# Minibinder design against a GIY-YIG nuclease family protein

The binder covers a mostly helical surface on a GIY-YIG nuclease family protein from Hyphomicrobiales. The surface runs from a cluster of valine and isoleucine side chains to a helix rich in lysine and arginine. The binder has 70 residues and meets this surface with its first helix. All structures and binding outcomes here are computed, and none has been checked by experiment.

Target sequence: MDWSEFTAVADMKVTGDGNGIHVSITDVVSAQLTETVYVWLDGSGNALRIGTSKPKVSKRLLQYNRYINKALAGLGGGTPLWEANAWLDLVREQTLTAVVHQPPEIATVAGMVRPHLDIERLLIQQLNPRLNRSRR

Starting binder: HLSPSERARRARIRDLRDDVALDLSLFEVDLRAFEVAGGKGGAVERERARTVADAGRDLIRAVRALLAVL

Co-folded model of the target and the binder:
């Protein structure tokens, strides 16, 4: 996959004690983008997770700190424990990188739209990322 | 071991602490972005952006210190 239209915006690392994850914003300008597609990449550039964000992408990416670590601590939430463990296993081996793309607006019969949701769907179909399959 | 009501109370305190910590992280990102935008302006814009960002970072530091003792 060619990521040239995407910009690195965050990383995910293991915490100092080795038992959690920590997402940090690495590009504060790109972090302000709205109506975006983001992709979590492993150290080899393989897509692990594809998602979207209507508000500033920093909000969505920093929420990974809360939801994954809450699940790892046994405190519930929307993230299943086995998914949280998958994230933890990955960051124990390598730094993960989030890349972001804000698509241009396109004209439709209903007005201008950014097709971030359609791009997400098409990329998931094309790449079948490991952590997008984990709902089952 | 804690009683069920004590576990629930501790969980609520942790949730609130985590919510505030997330909000502080978001604010910190916004301050850095504001400072970057001000750095592209003239000297007055840069100084204003730096002053606001410094004050915001001082506030974040103070609130984080409070969270650490909860």
């Amino acid at each position: 996959m060619d990521w040239s239209e995407f910009t690195a915006v965050a990383d995910m690392k293991v915490t100092g004690d080795g038992n959690g994850i920590h997402v940090s914003i690495t590009d504060v300008v790109s972090a302000q983008l709205t109506e975006t597609v983001y992709v979590w990449l492993d150290g080899s550039g393989n897509a692990l997770r594809i998602g979207t964000s209507k508000p500033k992408v920093s909000k969505r990416l920093l929420q990974y700190n809360r939801y994954i670590n809450k699940a790892l601590a046994g405190l519930g939430g929307g993230t299943p424990l086995w998914e949280a463990n998958a994230w933890l296993d990955l960051v124990r081996e390598q730094t993960l990188t989030a890349v972001v793309h804000q698509p241009p607006e396109i004209a439709t019969v209903a007005g201008m739209v950014r097709p971030h949701l359609d791009i997400e769907r098409l990329l998931i179909q094309q790449l079948n990322p490991r952590l997008n399959r984990s709902r089952r | 071991h804690l009683s069920p009501s004590e576990r629930a109370r501790r969980a609520r305190i942790r949730d609130l602490r985590d919510d505030v910590a997330l909000d502080l992280s978001l604010f910190e990102v916004d301050l850095r972005a504001f400072e970057v935008a001000g750095g592209k302006g003239g000297a007055v814009e840069r100084e204003r952006a730096r002053t606001v960002a410094d004050a915001g970072r001082d506030l974040i530091r103070a609130v984080r210190a409070l969270l650490a003792v909860l």

At the start, binder D15, D19 and D30 form salt bridges with target K70, R66 and K56, respectively. Binder L22 and L26 rest on target L62, while binder V29, R32 and A33 gather around target V28. Each mutant is made from, and compared with, the parent sequence, meaning the best design so far. Edited residues always belong to the binder.

Mutant 1. With D15->E, D19->Y and R32->H in place, the binder is predicted to bind far worse. In the parent sequence, D15 and D19 pair with target K70 and R66, and R32 lies against target V28. The mutant cannot be placed reliably on the target, so its new contacts are unknown and no single edit can be blamed.

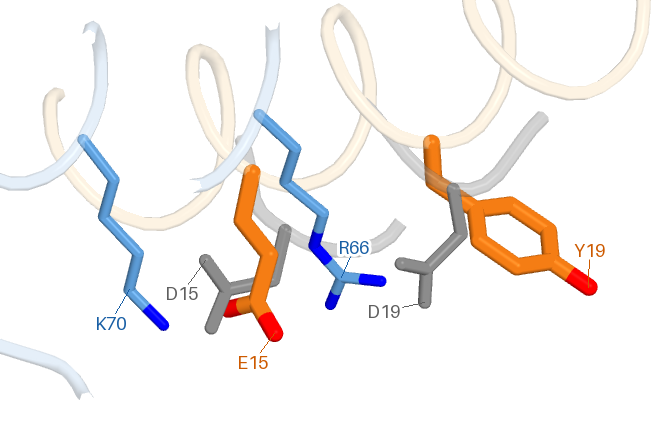
D15->E and D19->Y near target R66 and K70, with old side chains in gray, new ones in orange and target residues in blue. Dashes in these pictures mark polar contacts in a single prediction; the description keeps to bonds found in a majority of the models.

Mutant 2. Introduced into the parent sequence, S25->W, D30->S and R32->M produce a predicted loss in binding. S25 only grazes target L62, whereas W25 spreads over target H22, V23, L62 and N65. M32 keeps the contact with target V28. S30 hydrogen-bonds to target Q32 and K56, but cannot form the salt bridge that D30 makes with K56. Losing that charge pair may outweigh the added surface, although the edits are not tested separately.

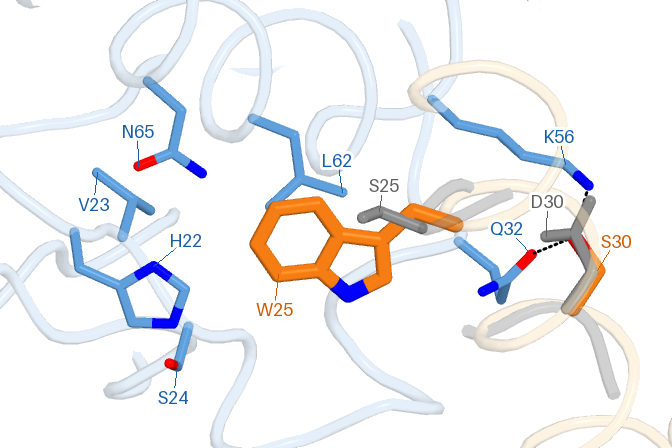
S25->W and D30->S with target H22, V23, Q32, K56, L62 and N65.

Mutant 3. Predicted affinity after V29->F is greatly reduced. Binder V29 sits against target I25 and V28, and with phenylalanine there the model finds no dependable binding arrangement. Both side chains are hydrophobic, so the likely problem is a ring too bulky for the space.

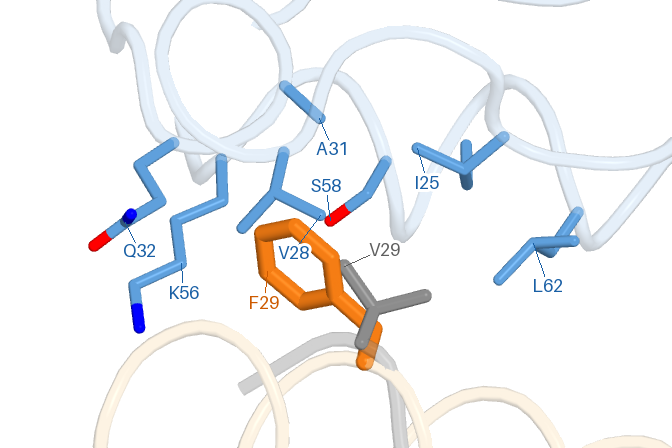
V29->F among target I25, V28, A31, Q32 and L62.

Mutant 4. The combination R14->G, L22->S and S25->F is expected to bind much more loosely than the parent sequence. L22 normally covers target L62, while R14 and S25 only brush target L75 and L62. The mutant's placement is uncertain. Serine offers less nonpolar surface than leucine and glycine tends to destabilize helices, so either could contribute.

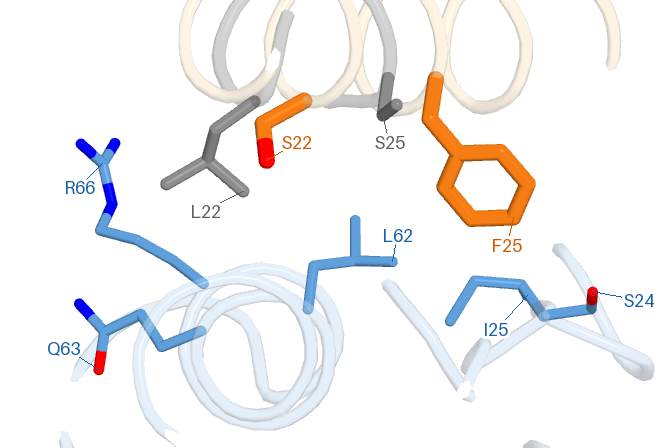
L22->S and S25->F near target I25, L62, Q63 and R66.

Mutant 5. For D19->Y, L22->E and G41->I, the predicted consequence for complex formation is a gain. The salt bridge to target R66 moves from binder position 19 to position 22, where glutamate gives up leucine's contact with target L62 and lies against target Q63. Y19 rests along R66 and hydrogen-bonds to it. Position 41 makes no lasting target contact before or after. Holding the arginine with two side chains may explain the gain. All three edits enter the parent sequence.

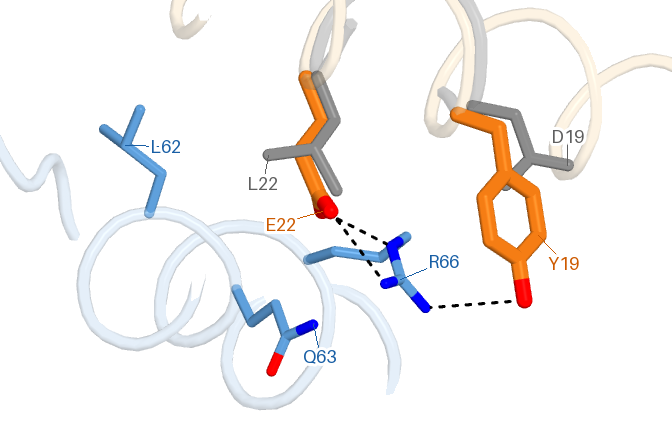
L22->E and D19->Y with target L62, Q63 and R66.

Mutant 6. Carrying D18->V, E22->R and L26->M, the binder is modelled as binding far worse. In the parent sequence, D18 touches target R66, E22 pairs with it, and L26 lies across target S58, K59 and L62. No reliable complex emerges for the mutant. Putting a positive charge where E22 meets R66 is a plausible cause, but it is not isolated.

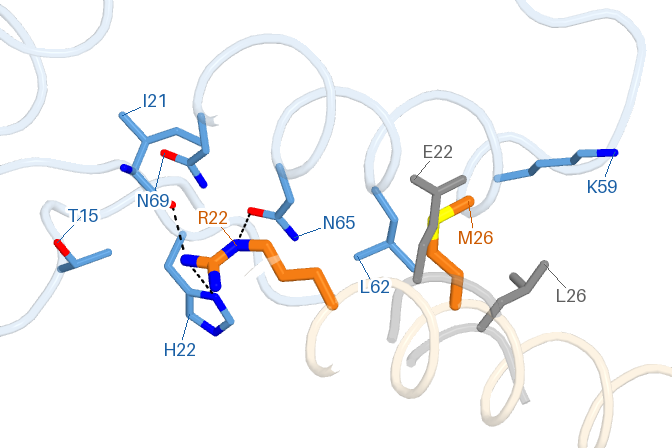
E22->R and L26->M with target residues including K59, L62, N65 and N69.

Mutant 7. Together, D18->M, E22->A and L26->A produce a large loss in predicted binding. M18 extends beyond target R66 to N69 and K70, and binder D15 gains close contact with K70. However, A22 keeps only the contact with target Q63 and loses the R66 salt bridge, and A26 scarcely reaches target K59 and L62. The two alanines probably remove more than methionine adds.

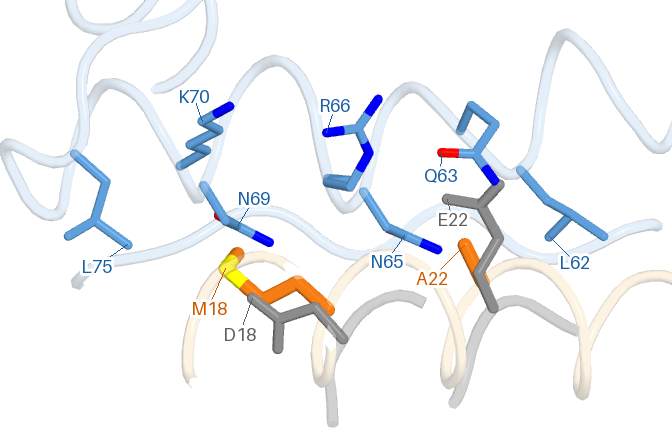
D18->M and E22->A with target Q63, R66, N69 and K70.

Mutant 8. After R14->N, R32->H and A33->L, expected affinity is sharply reduced. In the parent sequence, R14 rests on target L75, R32 on target V28, and A33 on target V28 and Q32. Leucine may crowd the space that alanine occupies, but without a trustworthy model of the complex the cause stays open.

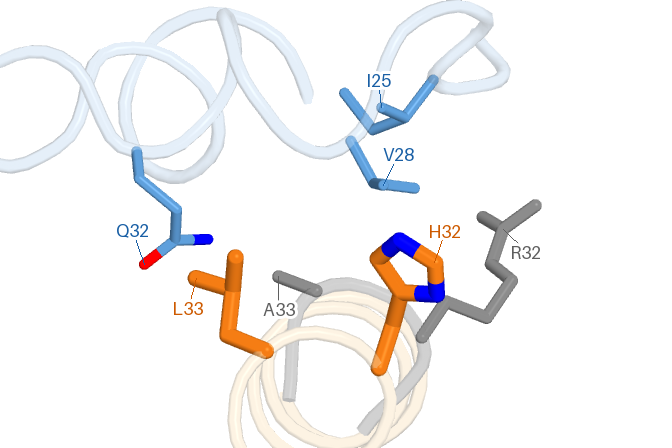
A33->L and R32->H near target I25, V28 and Q32.

Mutant 9. R14->I is predicted to bind more loosely than the parent sequence. R14 reaches target L75, whereas I14 holds no stable target contact. Farther along the helix, binder V36 also loses touch with target V29. Isoleucine would suit a leucine partner chemically, so its shorter reach is the likelier drawback.

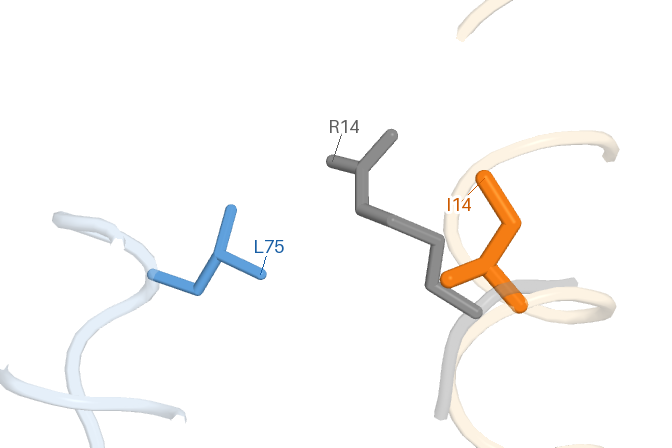
R14->I near target L75.

Mutant 10. Y19->Q makes no appreciable difference to predicted complex formation. Tyrosine lies along target R66 and hydrogen-bonds to it, while glutamine barely reaches it. Those contacts therefore seem dispensable, perhaps because binder E22 still holds the arginine. The parent sequence keeps Y19.

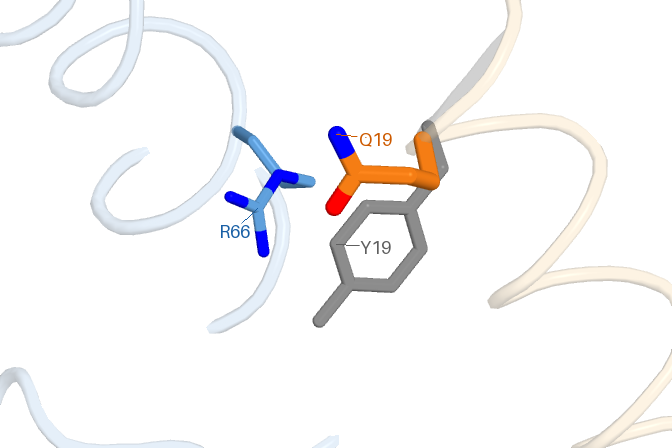
Y19->Q beside target R66.

Mutant 11. With E22->D, the binder is expected to bind far worse. Aspartate keeps the salt bridge to target R66 and lies against that residue, but loses the contact with target Q63. Charge alone thus appears insufficient. Glutamate's extra methylene probably lets it serve both partners, and it is also the better helix former.

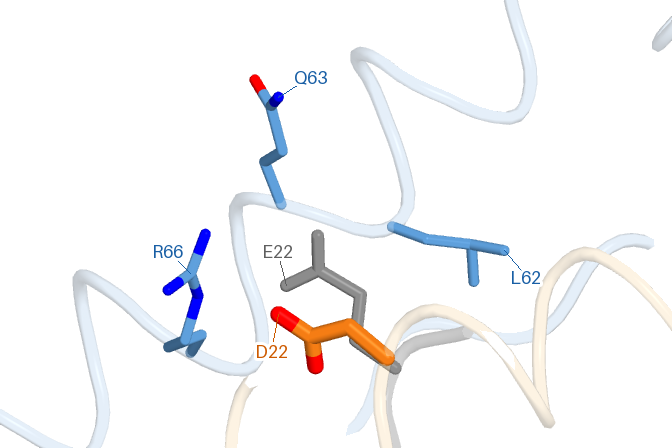
E22->D with target L62, Q63 and R66.

Mutant 12. Adding D18->Y, R32->H and A33->W to the parent sequence produces a predicted loss in binding. Y18 reaches past target R66 to N69, K70 and L75. H32 stays on target V28, and W33 adds target V29 to alanine's contacts with V28 and Q32. Elsewhere, binder E22 and S25 gain contact with target R66 and L62, but binder L26 leaves target S58, D30 loses its hydrogen bond to target Q32, and V36 leaves target V29. The losses cluster toward the far end of the helix, which suggests that the bulky W33 may shift it.

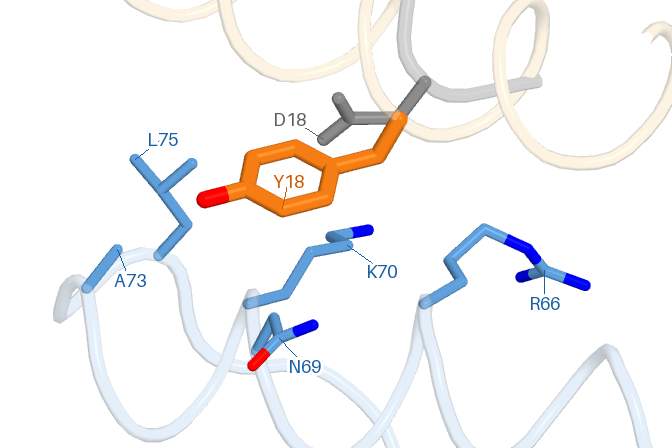
D18->Y with target R66, N69, K70, A73 and L75.

Mutant 13. Computed affinity after R14->I, E22->R and V29->E is greatly reduced, and the binder has no dependable position on the target. R14->I is already unfavorable alone. In addition, R22 replaces the acidic partner of target R66 with a like charge, and E29 brings a charge to the site on target I25 and V28. Any of these could contribute.

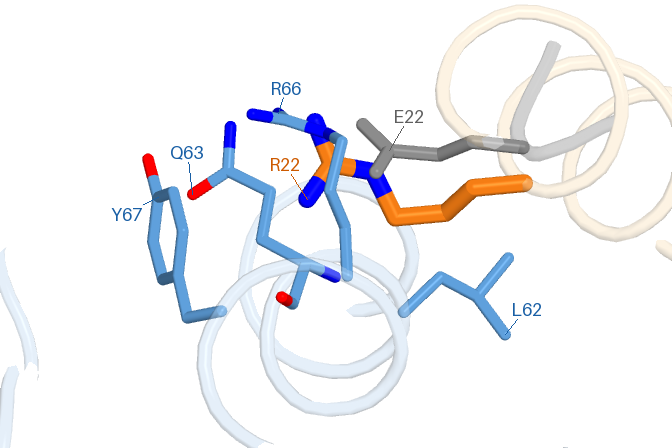
E22->R, laid onto the parent sequence's pose, near target L62, Q63, R66 and Y67.

Mutant 14. The set D15->E, L26->V and A33->R is predicted to be much looser than the parent sequence. The original residues contact target K70, the S58, K59 and L62 patch, and V28 and Q32, respectively. The mutant's binding mode is unresolved, so contacts cannot show which edit is responsible.

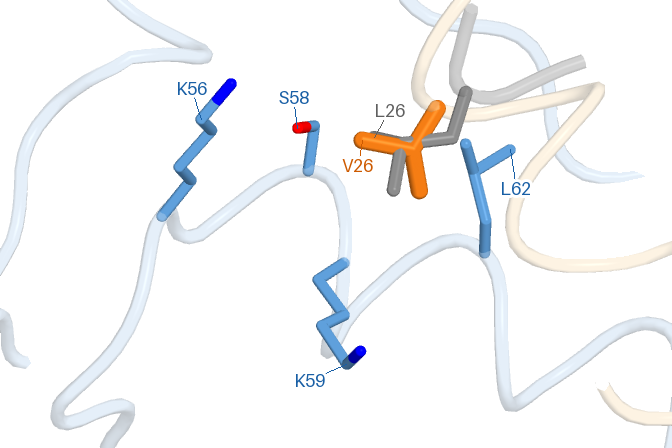
L26->V near target K56, S58, K59 and L62.

Mutant 15. For R14->L, E22->H and A33->L, the modelled consequence for complex formation is a large loss. No reliable arrangement is found. Histidine cannot supply the negative charge that E22 offers target R66, and the leucines shorten the side chain at target L75 and enlarge the one at target V28 and Q32. Their separate effects are unknown.

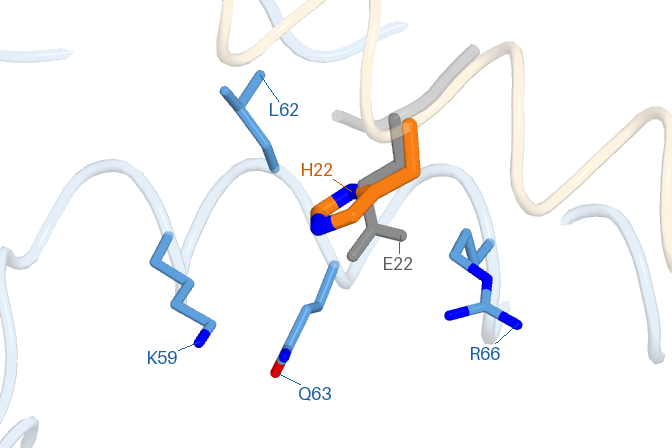
E22->H near target K59, L62, Q63 and R66.

Mutant 16. With V29->E alone, the binder is predicted to bind far worse and cannot be positioned with confidence. Burying a carboxylate against target I25 and V28 would be costly. Taken with mutant 3, this suggests that the site needs a side chain that is both compact and nonpolar.

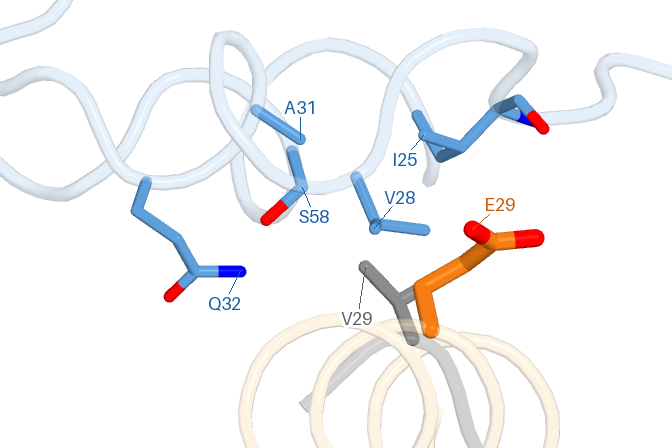
V29->E, laid onto the parent sequence's pose, near target I25, V28, A31, Q32 and S58.

Mutant 17. Introduced into the parent sequence, D18->W produces a predicted gain in binding. Aspartate touches only target R66, while tryptophan covers R66, N69, K70 and L75. Its broad ring suits leucine and the long aliphatic stems of arginine and lysine. M18 and Y18 also widen this contact in mutants 7 and 12, where the accompanying edits may mask a benefit. W18 joins the parent sequence.

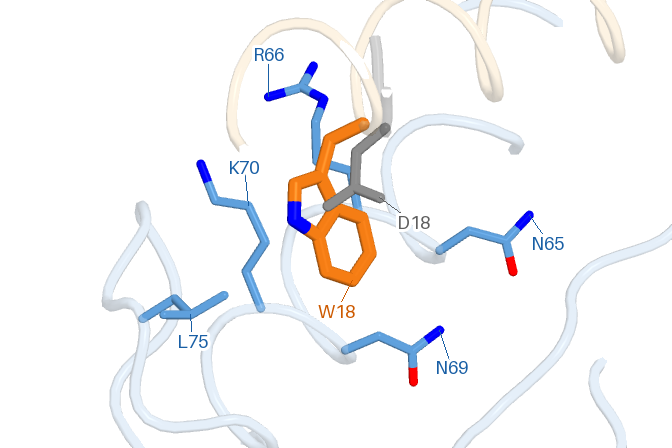
D18->W with target N65, R66, N69, K70 and L75.

Mutant 18. Predicted affinity after R17->K, L26->V and G39->A is improved. V26 keeps leucine's contact with target L62 but gives up S58 and K59. Positions 17 and 39 have no persistent target contact before or after, so the contacts do not explain the gain. The result does show that V26 can be accommodated, which points toward the other edits in mutant 14. All three edits are carried forward.

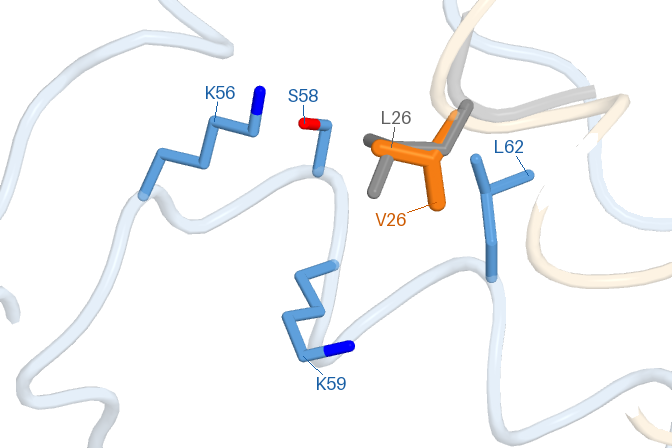
L26->V with target K56, S58, K59 and L62.

Mutant 19. The combination R14->Y, E22->D and D30->N is expected to be far looser than the parent sequence. Y14 stays on target L75. D22 again keeps the R66 salt bridge but loses target Q63, and N30 trades the salt bridge with target K56 for faint contact with Q32 and K56. Binder W18 leaves target L75, and Y19 loses its hydrogen bond to R66. Binder V26 shifts from target L62 to K59, while S25 gains L62. Given mutant 11, E22->D could account for much of the loss.

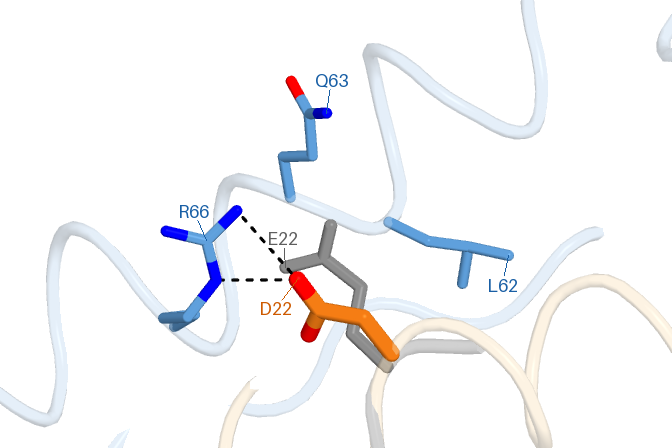
E22->D beside target L62, Q63 and R66.

The best design overall is mutant 18, which carries R17->K, D18->W, D19->Y, L22->E, L26->V, G39->A and G41->I. It is predicted to bind far better than the starting binder, and its interface is modelled with confidence.

Final binder: HLSPSERARRARIRDLKWYVAEDLSVFEVDLRAFEVAGAKIGAVERERARTVADAGRDLIRAVRALLAVL

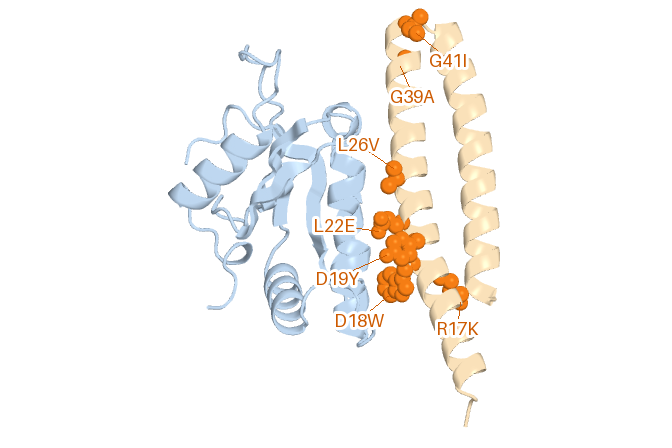
The final complex, with the target in pale blue, the binder in pale orange and side chains that differ from the start as orange spheres.

The predictions favor a helix that engages both the basic and the hydrophobic parts of this surface. On the basic side, they favor tryptophan at binder position 18 across target R66, N69, K70 and L75, and glutamate at 22 reaching both Q63 and R66. Position 14 does better with a long arginine on target L75 than with isoleucine, while position 19 accepts tyrosine or glutamine. Binder D15 and D30 keep salt bridges to target K70 and K56, though neither is tested alone.

On the hydrophobic side, the predictions favor a compact valine at binder position 29 against target I25 and V28, with valine or leucine at 26 on target L62. Binder R32, A33 and V36 complete the contact around target V28, V29 and Q32, and R32 also hydrogen-bonds to the backbone of target I25. The clearest things to avoid are a bulky ring or an acidic side chain at 29 and the shorter aspartate at 22. Basic residues at 22 and large ones at 33 also fare poorly, but are seen only alongside other edits.